# Mutating a minibinder against a bacterial four helix bundle protein

The target was a four helix bundle protein from bacteria.

Target sequence: MQDYHQLDIWNRAMDYAVAVYEFVASLPEQEKYNLASQLRRAVTSAPLNIAEGCGAASNTEFGRFLGYAYRSLKEVVTALELCERLYRSLPPDRMHSLINEGNQISKMTYGLMQKVDPGDHLR

Starting minibinder: MKESVDKIVKEAIEEFPDFKKTGITKDFLKELQKEAEKIEDPEEKVELILNSPEIKKARKKMESREFKKLAIFILFGLGADPKIGFKILMR

The predicted pose of the binder on its target:
């Protein structure tokens, strides 16, 4: 049961990372130094941390890696919201889709965190 | 194409503090890009890139998490499928 849920959030985080990489490629050249690097590192960190957590020896350690993934996903969403405010020419449906998916994956990640380590201090 | 590798290196230097230690050069990536473009099968293309000598050396010179991030960054920049890259790197 938990392995299936872990695979689901991992697969969605993988697809999300690709989608965000494609979005970053569309950003104006002058923004690539500020936002592109932030988006790429944060969105790549999510699936890597989920995968490393799956190999963890304990639920506490698994929860720690999920916490890292959760925070990275929130960072991605915040950066996308900033892009939306800075660039009115960006496609609003695409932006809303990317922001919504990031929030969905972060909610699923947080839910799994609570199941494996109920004493989490993220909040 | 050539400018695409220039951008990959510039951004890798900025994004990955340990990139300079790897010895990965612009000339290496340009040659790798040419070889990768000859491969139509997406898995073979990713395998070519990840098993190339300088990428394998970089794996030994970086922390595992940072190396995996760099590898995904390079795969995407060279036009390879990063989802396949994630699957191989997590094996």
């Amino acid at each position: 049961m938990q392995d299936y849920h872990q695979l689901d959030i991992w697969n969605r985080a993988m697809d999300y990372a690709v989608a965000v990489y494609e979005f970053v490629a569309s950003l104006p050249e002058q923004e690539k130094y500020n936002l592109a690097s932030q988006l790429r590192r944060a969105v790549t960190s999510a699936p890597l941390n989920i995968a490393e957590g799956c190999g963890a020896a304990s639920n506490t350690e698994f929860g720690r890696f999920l916490g890292y993934a959760y925070r990275s996903l929130k960072e991605v969403v915040t950066a996308l919201e900033l892009c939306e405010r800075l660039y009115r020419s960006l496609p609003p449906d695409r932006m809303h889709s990317l922001i919504n998916e990031g929030n969905q994956i972060s909610k699923m990640t947080y839910g799994l965190m609570q199941k494996v380590d109920p004493g989490d201090h993220l909040r | 194409m050539k400018e695409s590798v220039d951008k990959i290196v510039k951004e890798a230097i900025e994004e990955f503090p340990d990139f300079k230690k790897t010895g990965i050069t612009k000339d290496f990536l340009k040659e790798l890009q040419k070889e990768a473009e000859k491969i139509e099968d997406p898995e073979e293309k990713v395998e070519l890139i990840l098993n190339s000598p300088e990428i394998k050396k970089a794996r030994k010179k970086m922390e595992s998490r940072e190396f995996k991030k760099l590898a995904i960054f390079i795969l995407f920049g060279l036009g390879a499928d990063p989802k396949i890259g994630f699957k191989i790197l997590m094996r």

All structures and binding changes below were computed by a model judging predicted interfaces, and none was measured.

Round 1. The double mutation R65K/K68L was predicted to be damaging relative to the starting design, which remained the parent. In that design, binder R65 made a hydrogen bond to target N49 and a salt bridge with E52, while binder K68 lay against target L48. The model could not place the mutant reliably, so its contacts were unknown. Because the mutations came together, neither could be blamed individually.

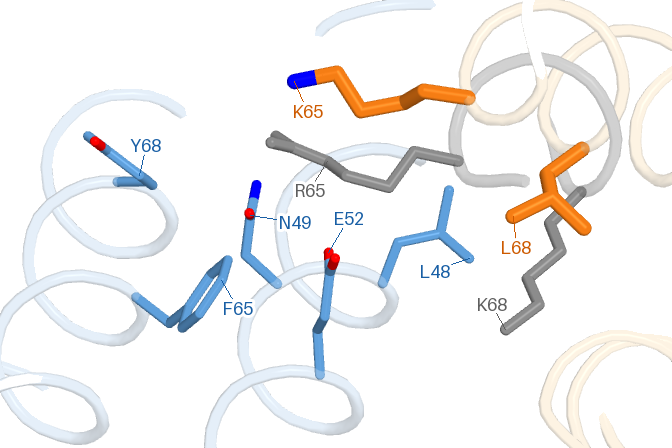
R65K/K68L near target L48, N49 and E52, with old side chains in gray, new ones in orange and target residues in blue. Each close-up shows one of several predicted models, with close polar atoms joined by dashes; a bond that most other predictions lack is treated as absent in the text.

Round 2. F76Y was also predicted to be damaging. The parent's F76 rested its ring on target Y21 and E22, and the tyrosine version had no dependable binding geometry. Tyrosine adds only a hydroxyl, which may have lacked either room or a hydrogen bonding partner here.

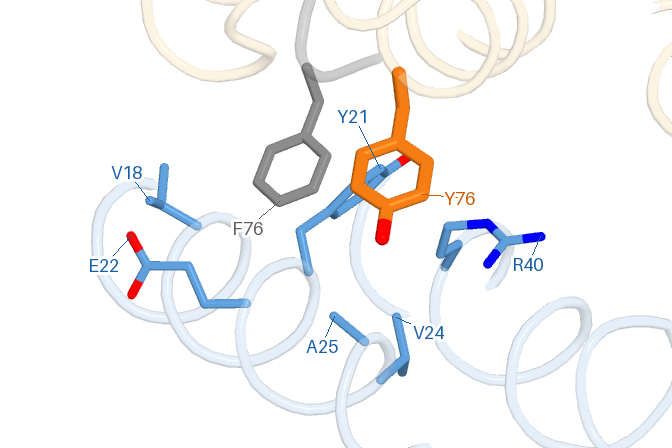
F76Y with target V18, Y21, E22 and A25.

Round 3. The model predicted E15K/I72L to be damaging. Binder E15 had formed a salt bridge with target R40 and a backbone hydrogen bond with R41, and binder I72 had sat against target T44. The mutant's position was uncertain. Putting lysine beside these arginines would turn attraction into repulsion, a plausible cause, although the reshaped side chain at 72 could also have contributed.

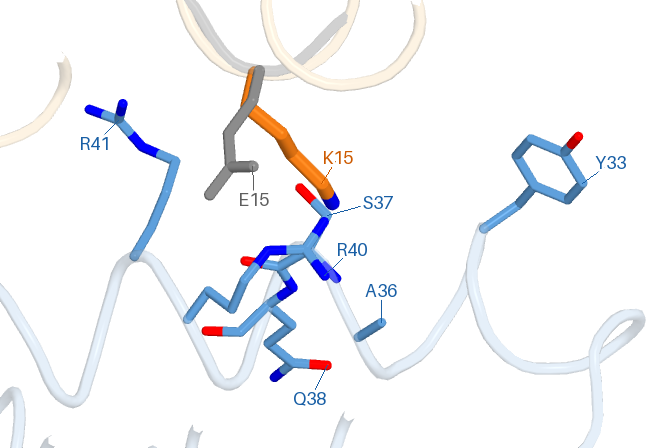
E15K, overlaid on the parent's pose, beside target S37, R40 and R41.

Round 4. For E66P/F73I, the predicted effect was damaging. In the parent, E66 only grazed target R41, whereas F73 pressed against target R40. No trustworthy complex emerged for the mutant. Both mutations fell in binder helix 6, where proline could have disturbed the backbone hydrogen bonds and isoleucine would have removed a flat surface suited to lying against arginine.

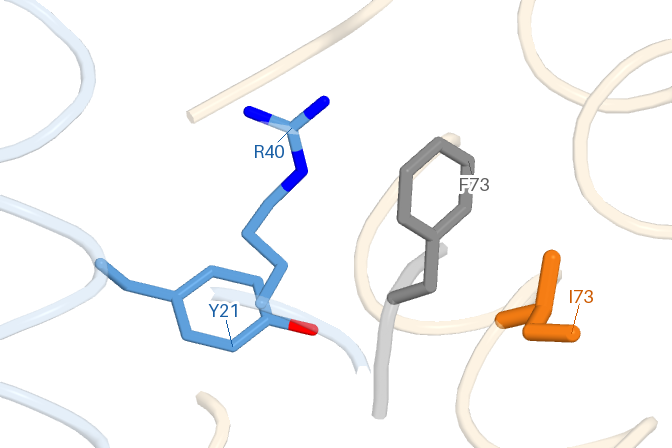
F73I with target Y21 and R40.

Round 5. E14L, in the binder's first helix, was predicted to be damaging. E14 had no consistent contact with the target, and the leucine variant could not be positioned with confidence. The contacts did not explain this result.

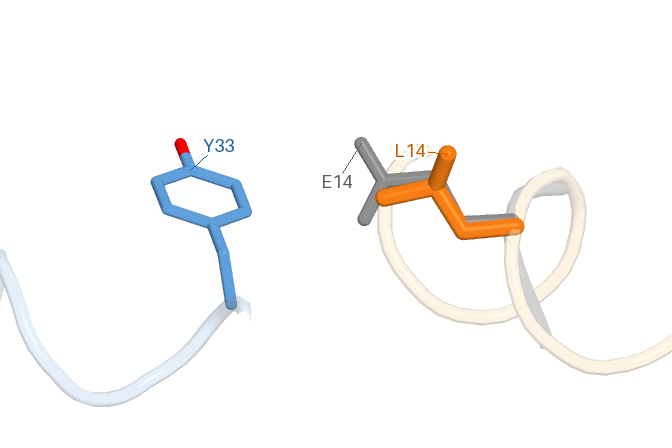
E14L, superimposed on the parent's pose, with target Y33.

Round 6. Next came F86Y, which the model predicted to be damaging. Binder F86, on helix 7, had nestled among target M14, T44, P47 and L48, a largely nonpolar patch. The new ring's placement was unresolved, but burying a hydroxyl there would probably mean stripping away its water for little return.

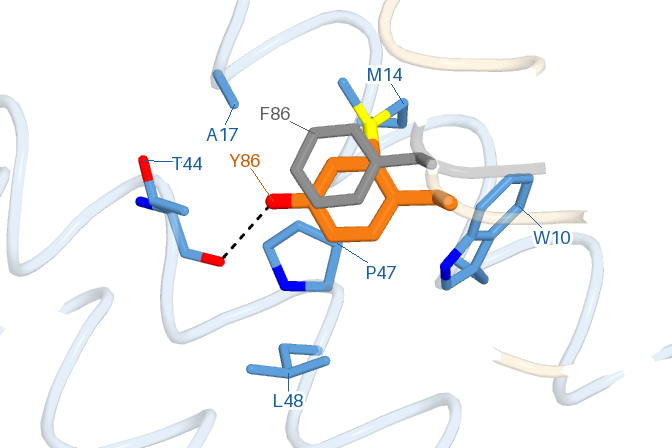
F86Y among target M14, T44, P47 and L48.

Round 7. The loop mutation F16D was predicted to be damaging. Binder F16 only brushed target R41, and the mutant gave no reliable evidence of a new salt bridge to that arginine. With so little direct contact at stake, the ring may have mattered more for supporting the binder's own structure.

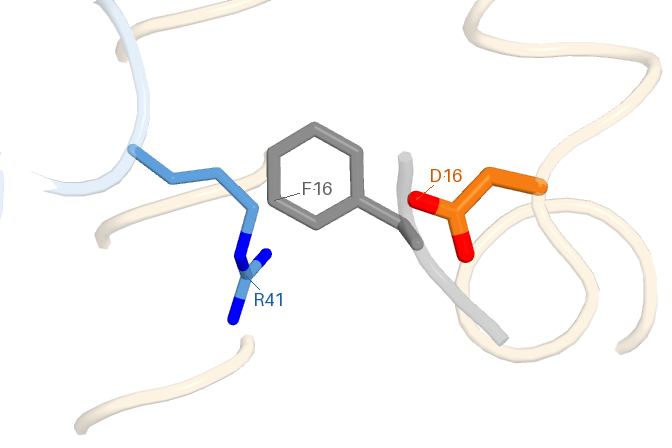
F16D, laid onto the parent's pose, near target R41.

Round 8. Together, I72Y/P82Q were predicted to be severely damaging. The parent's I72 touched target T44, and its P82 sat just within reach of target V18. The mutant had no clear placement. Tyrosine might have crowded the interface, or losing proline might have altered binder helix 7, but the pair did not separate these possibilities.

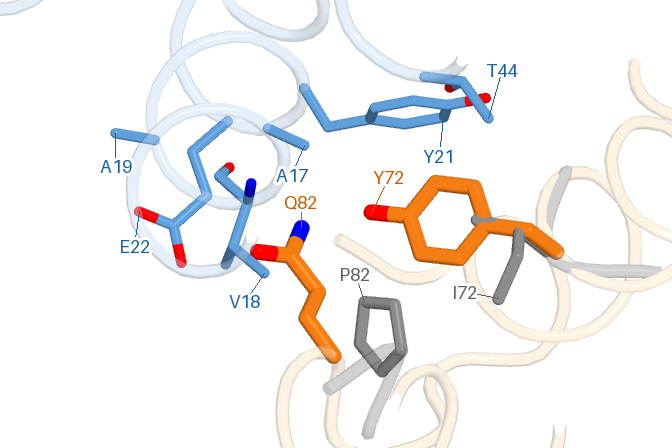
I72Y/P82Q, overlaid on the parent's pose, with target V18, Y21 and T44.

Round 9. M90F came out as damaging in the prediction. Binder M90 had leaned on target L48 and A51, and the model found no convincing arrangement for its replacement. Both side chains are hydrophobic, so a rigid, bulky ring may simply have fitted less well than a flexible chain.

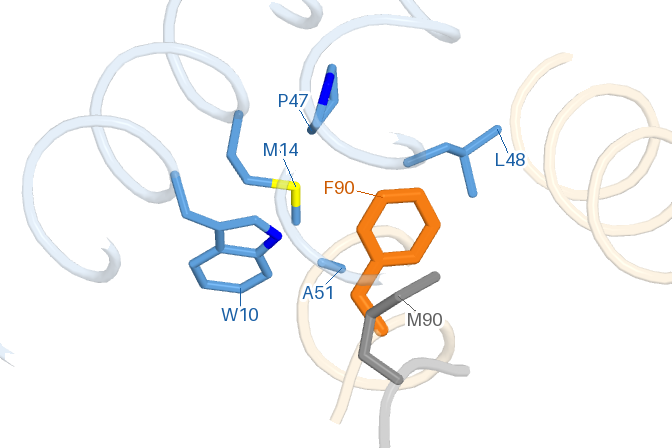
M90F near target W10, L48 and A51.

Round 10. The combination K10W/P82Q was predicted to be damaging. Binder K10 had no lasting target contact, P82 scarcely met target V18, and the mutant's contacts could not be established. P82Q had now appeared in two unfavorable pairs, which cast suspicion on it without isolating its effect.

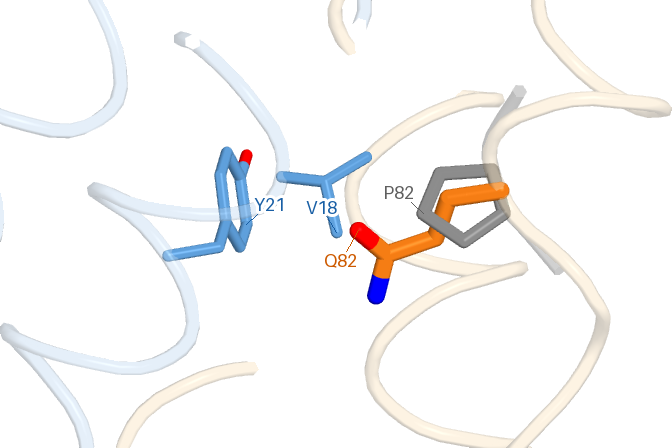
P82Q, superimposed on the parent's pose, with target V18 and Y21.

Round 11. Changing two aromatic residues through F73Y/F86I was predicted to be damaging. Binder F73 had lain against target R40, and F86 had covered the patch around target M14 and P47. The new complex was too uncertain to interpret. Isoleucine may have filled that patch less completely, though the added hydroxyl at 73 could have shared responsibility.

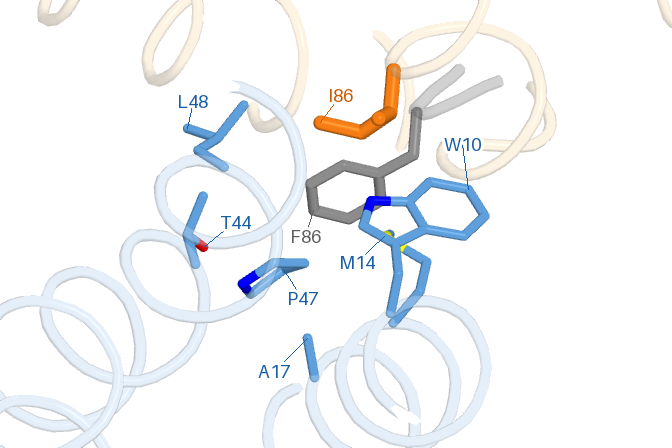
F86I among target M14, T44, P47 and L48.

Round 12. On its own, E15Q was predicted to be damaging. Glutamine keeps roughly the shape of glutamate but lacks the charge behind the parent's salt bridge to target R40. Although the mutant could not be placed securely, the result suggested that negative charge mattered at binder position 15, consistent with the lysine in round 3.

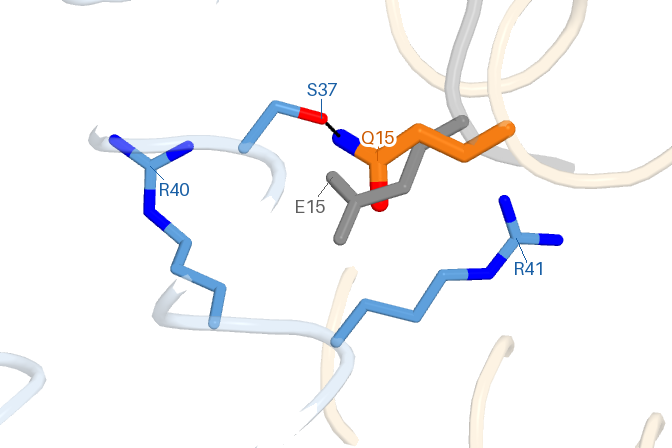
E15Q beside target S37, R40 and R41.

Round 13. The prediction for F76H was damaging as well. Phenylalanine's contacts with target Y21 and E22 gave way to an ill-defined complex. Histidine is smaller and tyrosine larger, yet both are more polar and both fared worse, suggesting a preference for a nonpolar ring at binder position 76.

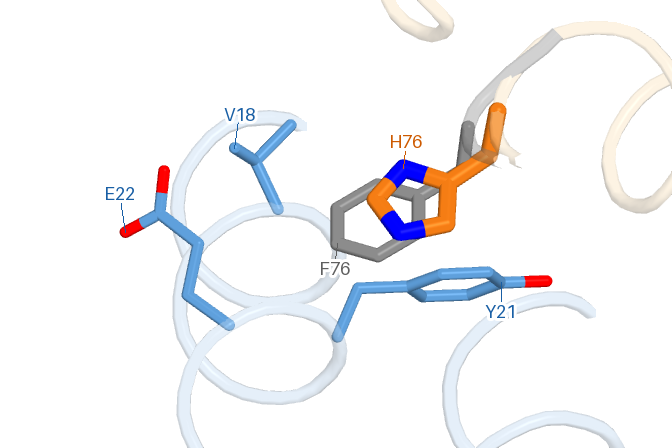
F76H with target V18, Y21 and E22.

Round 14. E66L was predicted to be damaging, leaving the starting design as the parent. Binder E66 made only glancing contact with target R41, and the leucine's position was undetermined. Opposite charges attract without close packing, so the glutamate may have contributed more than that light touch implied.

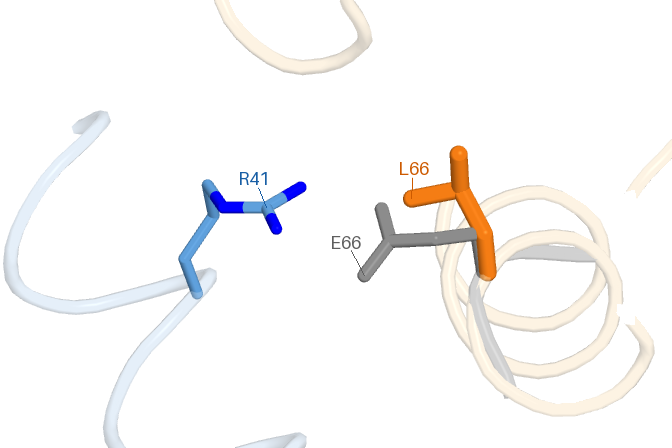
E66L, laid onto the parent's pose, near target R41.

Round 15. E14N/M90E was predicted to be strongly advantageous, and this design became the parent. Binder N14, like the glutamate before it, made no persistent target contact. E90 kept methionine's contact with target A51 but gave up L48. Elsewhere, binder M1 gained packing against target A25, binder E15 against target R40, and binder I72 against target Y21. These scattered gains hinted that the binder had settled differently, although neither mutation could be credited alone.

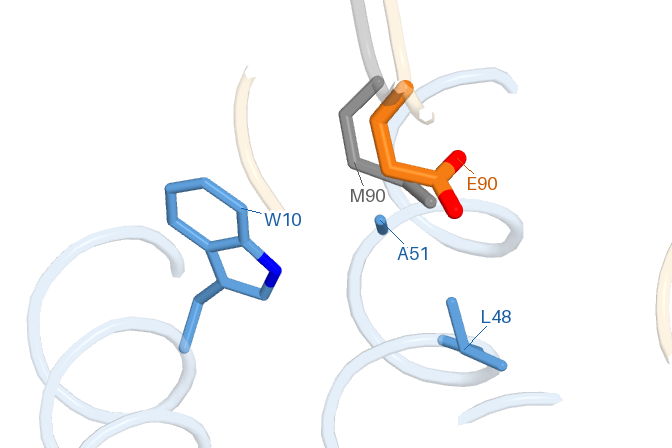
M90E with target W10, L48 and A51.

Round 16. In the new parent, F76M was predicted to be highly damaging and was dropped. Binder F76 now spanned target Y21, E22 and A25, while the methionine variant lacked a credible bound arrangement. Methionine is nonpolar but flexible. Taken with tyrosine and histidine, it suggested that this site favored both the flat shape and the nonpolar character of phenylalanine.

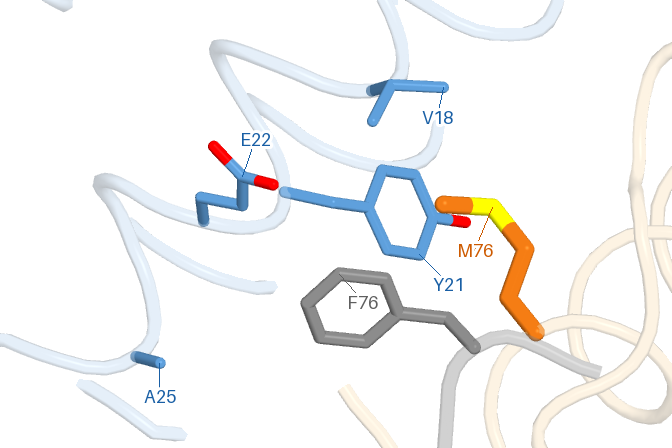
F76M near target Y21, E22 and A25.

Round 17. R65K, this time alone, was predicted to be highly advantageous and was carried forward. Lysine preserved arginine's hydrogen bond to target N49 and salt bridge with E52, and added packing against L48. Its slimmer end may have let it satisfy the polar partners while resting its carbon chain on the leucine. The contrast with round 1 could have reflected either the absence of K68L or the changed parent.

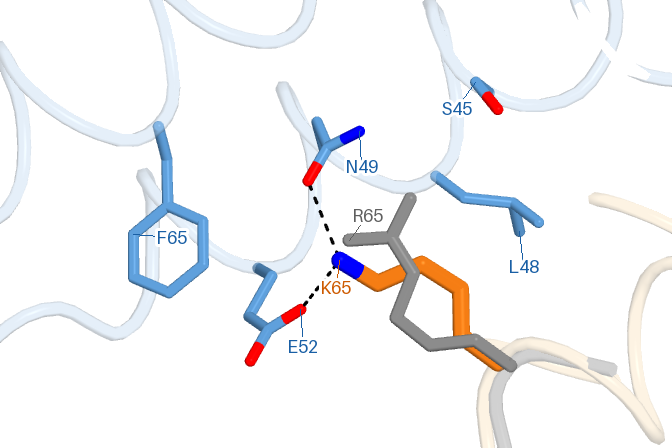
R65K with target S45, L48, N49 and E52.

Round 18. The model predicted K65Q/E90M to be strongly damaging, so the parent stayed. Binder Q65 hydrogen bonded to target N49 and E52 but lost lysine's salt bridge and L48 packing. Binder E90 had by now been touching target W10 and A51, whereas M90 met Y4, L48 and A51. Binder M1 also lost target A25, and target E29 lost both its salt bridge with binder K7 and its unfavorable proximity to binder E11. Removing the charge at 65 plausibly hurt, but its effect could not be separated from the change at 90.

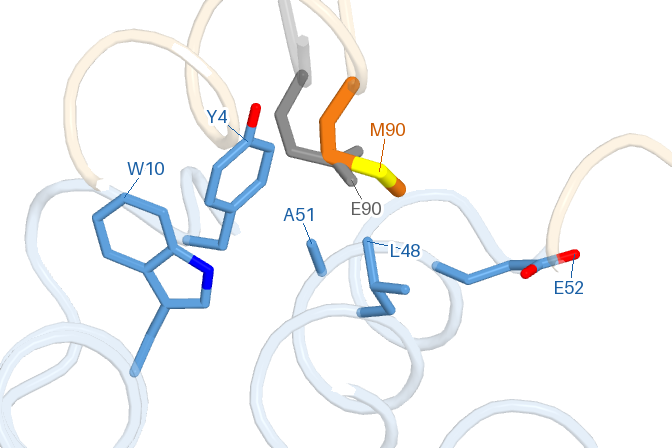
E90M among target Y4, W10, L48 and A51.

Round 19. E90N was predicted to be damaging and was not kept. Binder N90 still touched target A51 but no longer reached W10. Binder K87 shifted its packing from target M14 to W10, and binder K69 gained contact with target T44. Asparagine is both shorter than glutamate and neutral, so reach, charge or both may have accounted for the loss.

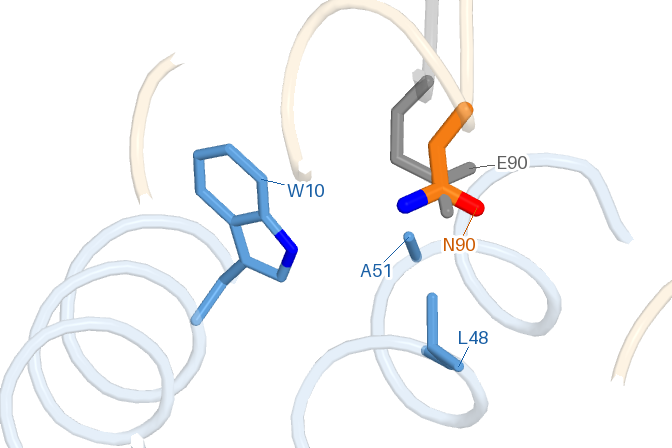
E90N near target W10, L48 and A51.

The best design overall was the one from round 17, carrying E14N/R65K/M90E, a combination predicted to be strongly advantageous over the start.

Final sequence: MKESVDKIVKEAINEFPDFKKTGITKDFLKELQKEAEKIEDPEEKVELILNSPEIKKARKKMESKEFKKLAIFILFGLGADPKIGFKILER

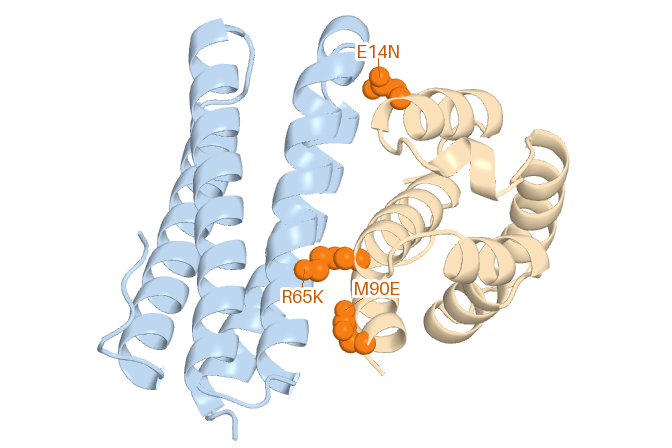
The final complex, with the target in pale blue, the binder in pale orange and the E14N/R65K/M90E side chains as orange spheres.

Against this target, the predictions favor a nonpolar core supplied by binder helices 6 and 7. Phenylalanine at 86 covers target M14, A17, T44, P47 and L48, and phenylalanine at 76 lies across target Y21, E22 and A25. Binder I72, F73 and P82 add contacts with target Y21, R40 and V18, respectively, though they were only ever mutated in pairs.

Around that core, the predictions favor matched charges: glutamate at binder 15 facing target R40, glutamate at 66 facing target R41, and lysine at 65 reaching target E52 and N49 across L48. Binder K7, E11 and K83 also form modelled salt bridges, with target E29, R40 and D15 respectively, but were never varied. At binder 90, beside target W10 and A51, the best design has glutamate, which arrived together with asparagine at 14.

The predictions argue against adding a hydroxyl to binder F76 or F86, replacing F76 with histidine or methionine, neutralizing E15 or E66, and placing phenylalanine or asparagine at 90. They also call for care at binder positions 14 and 16, where mutations could weaken predicted binding despite little or no direct contact with the target.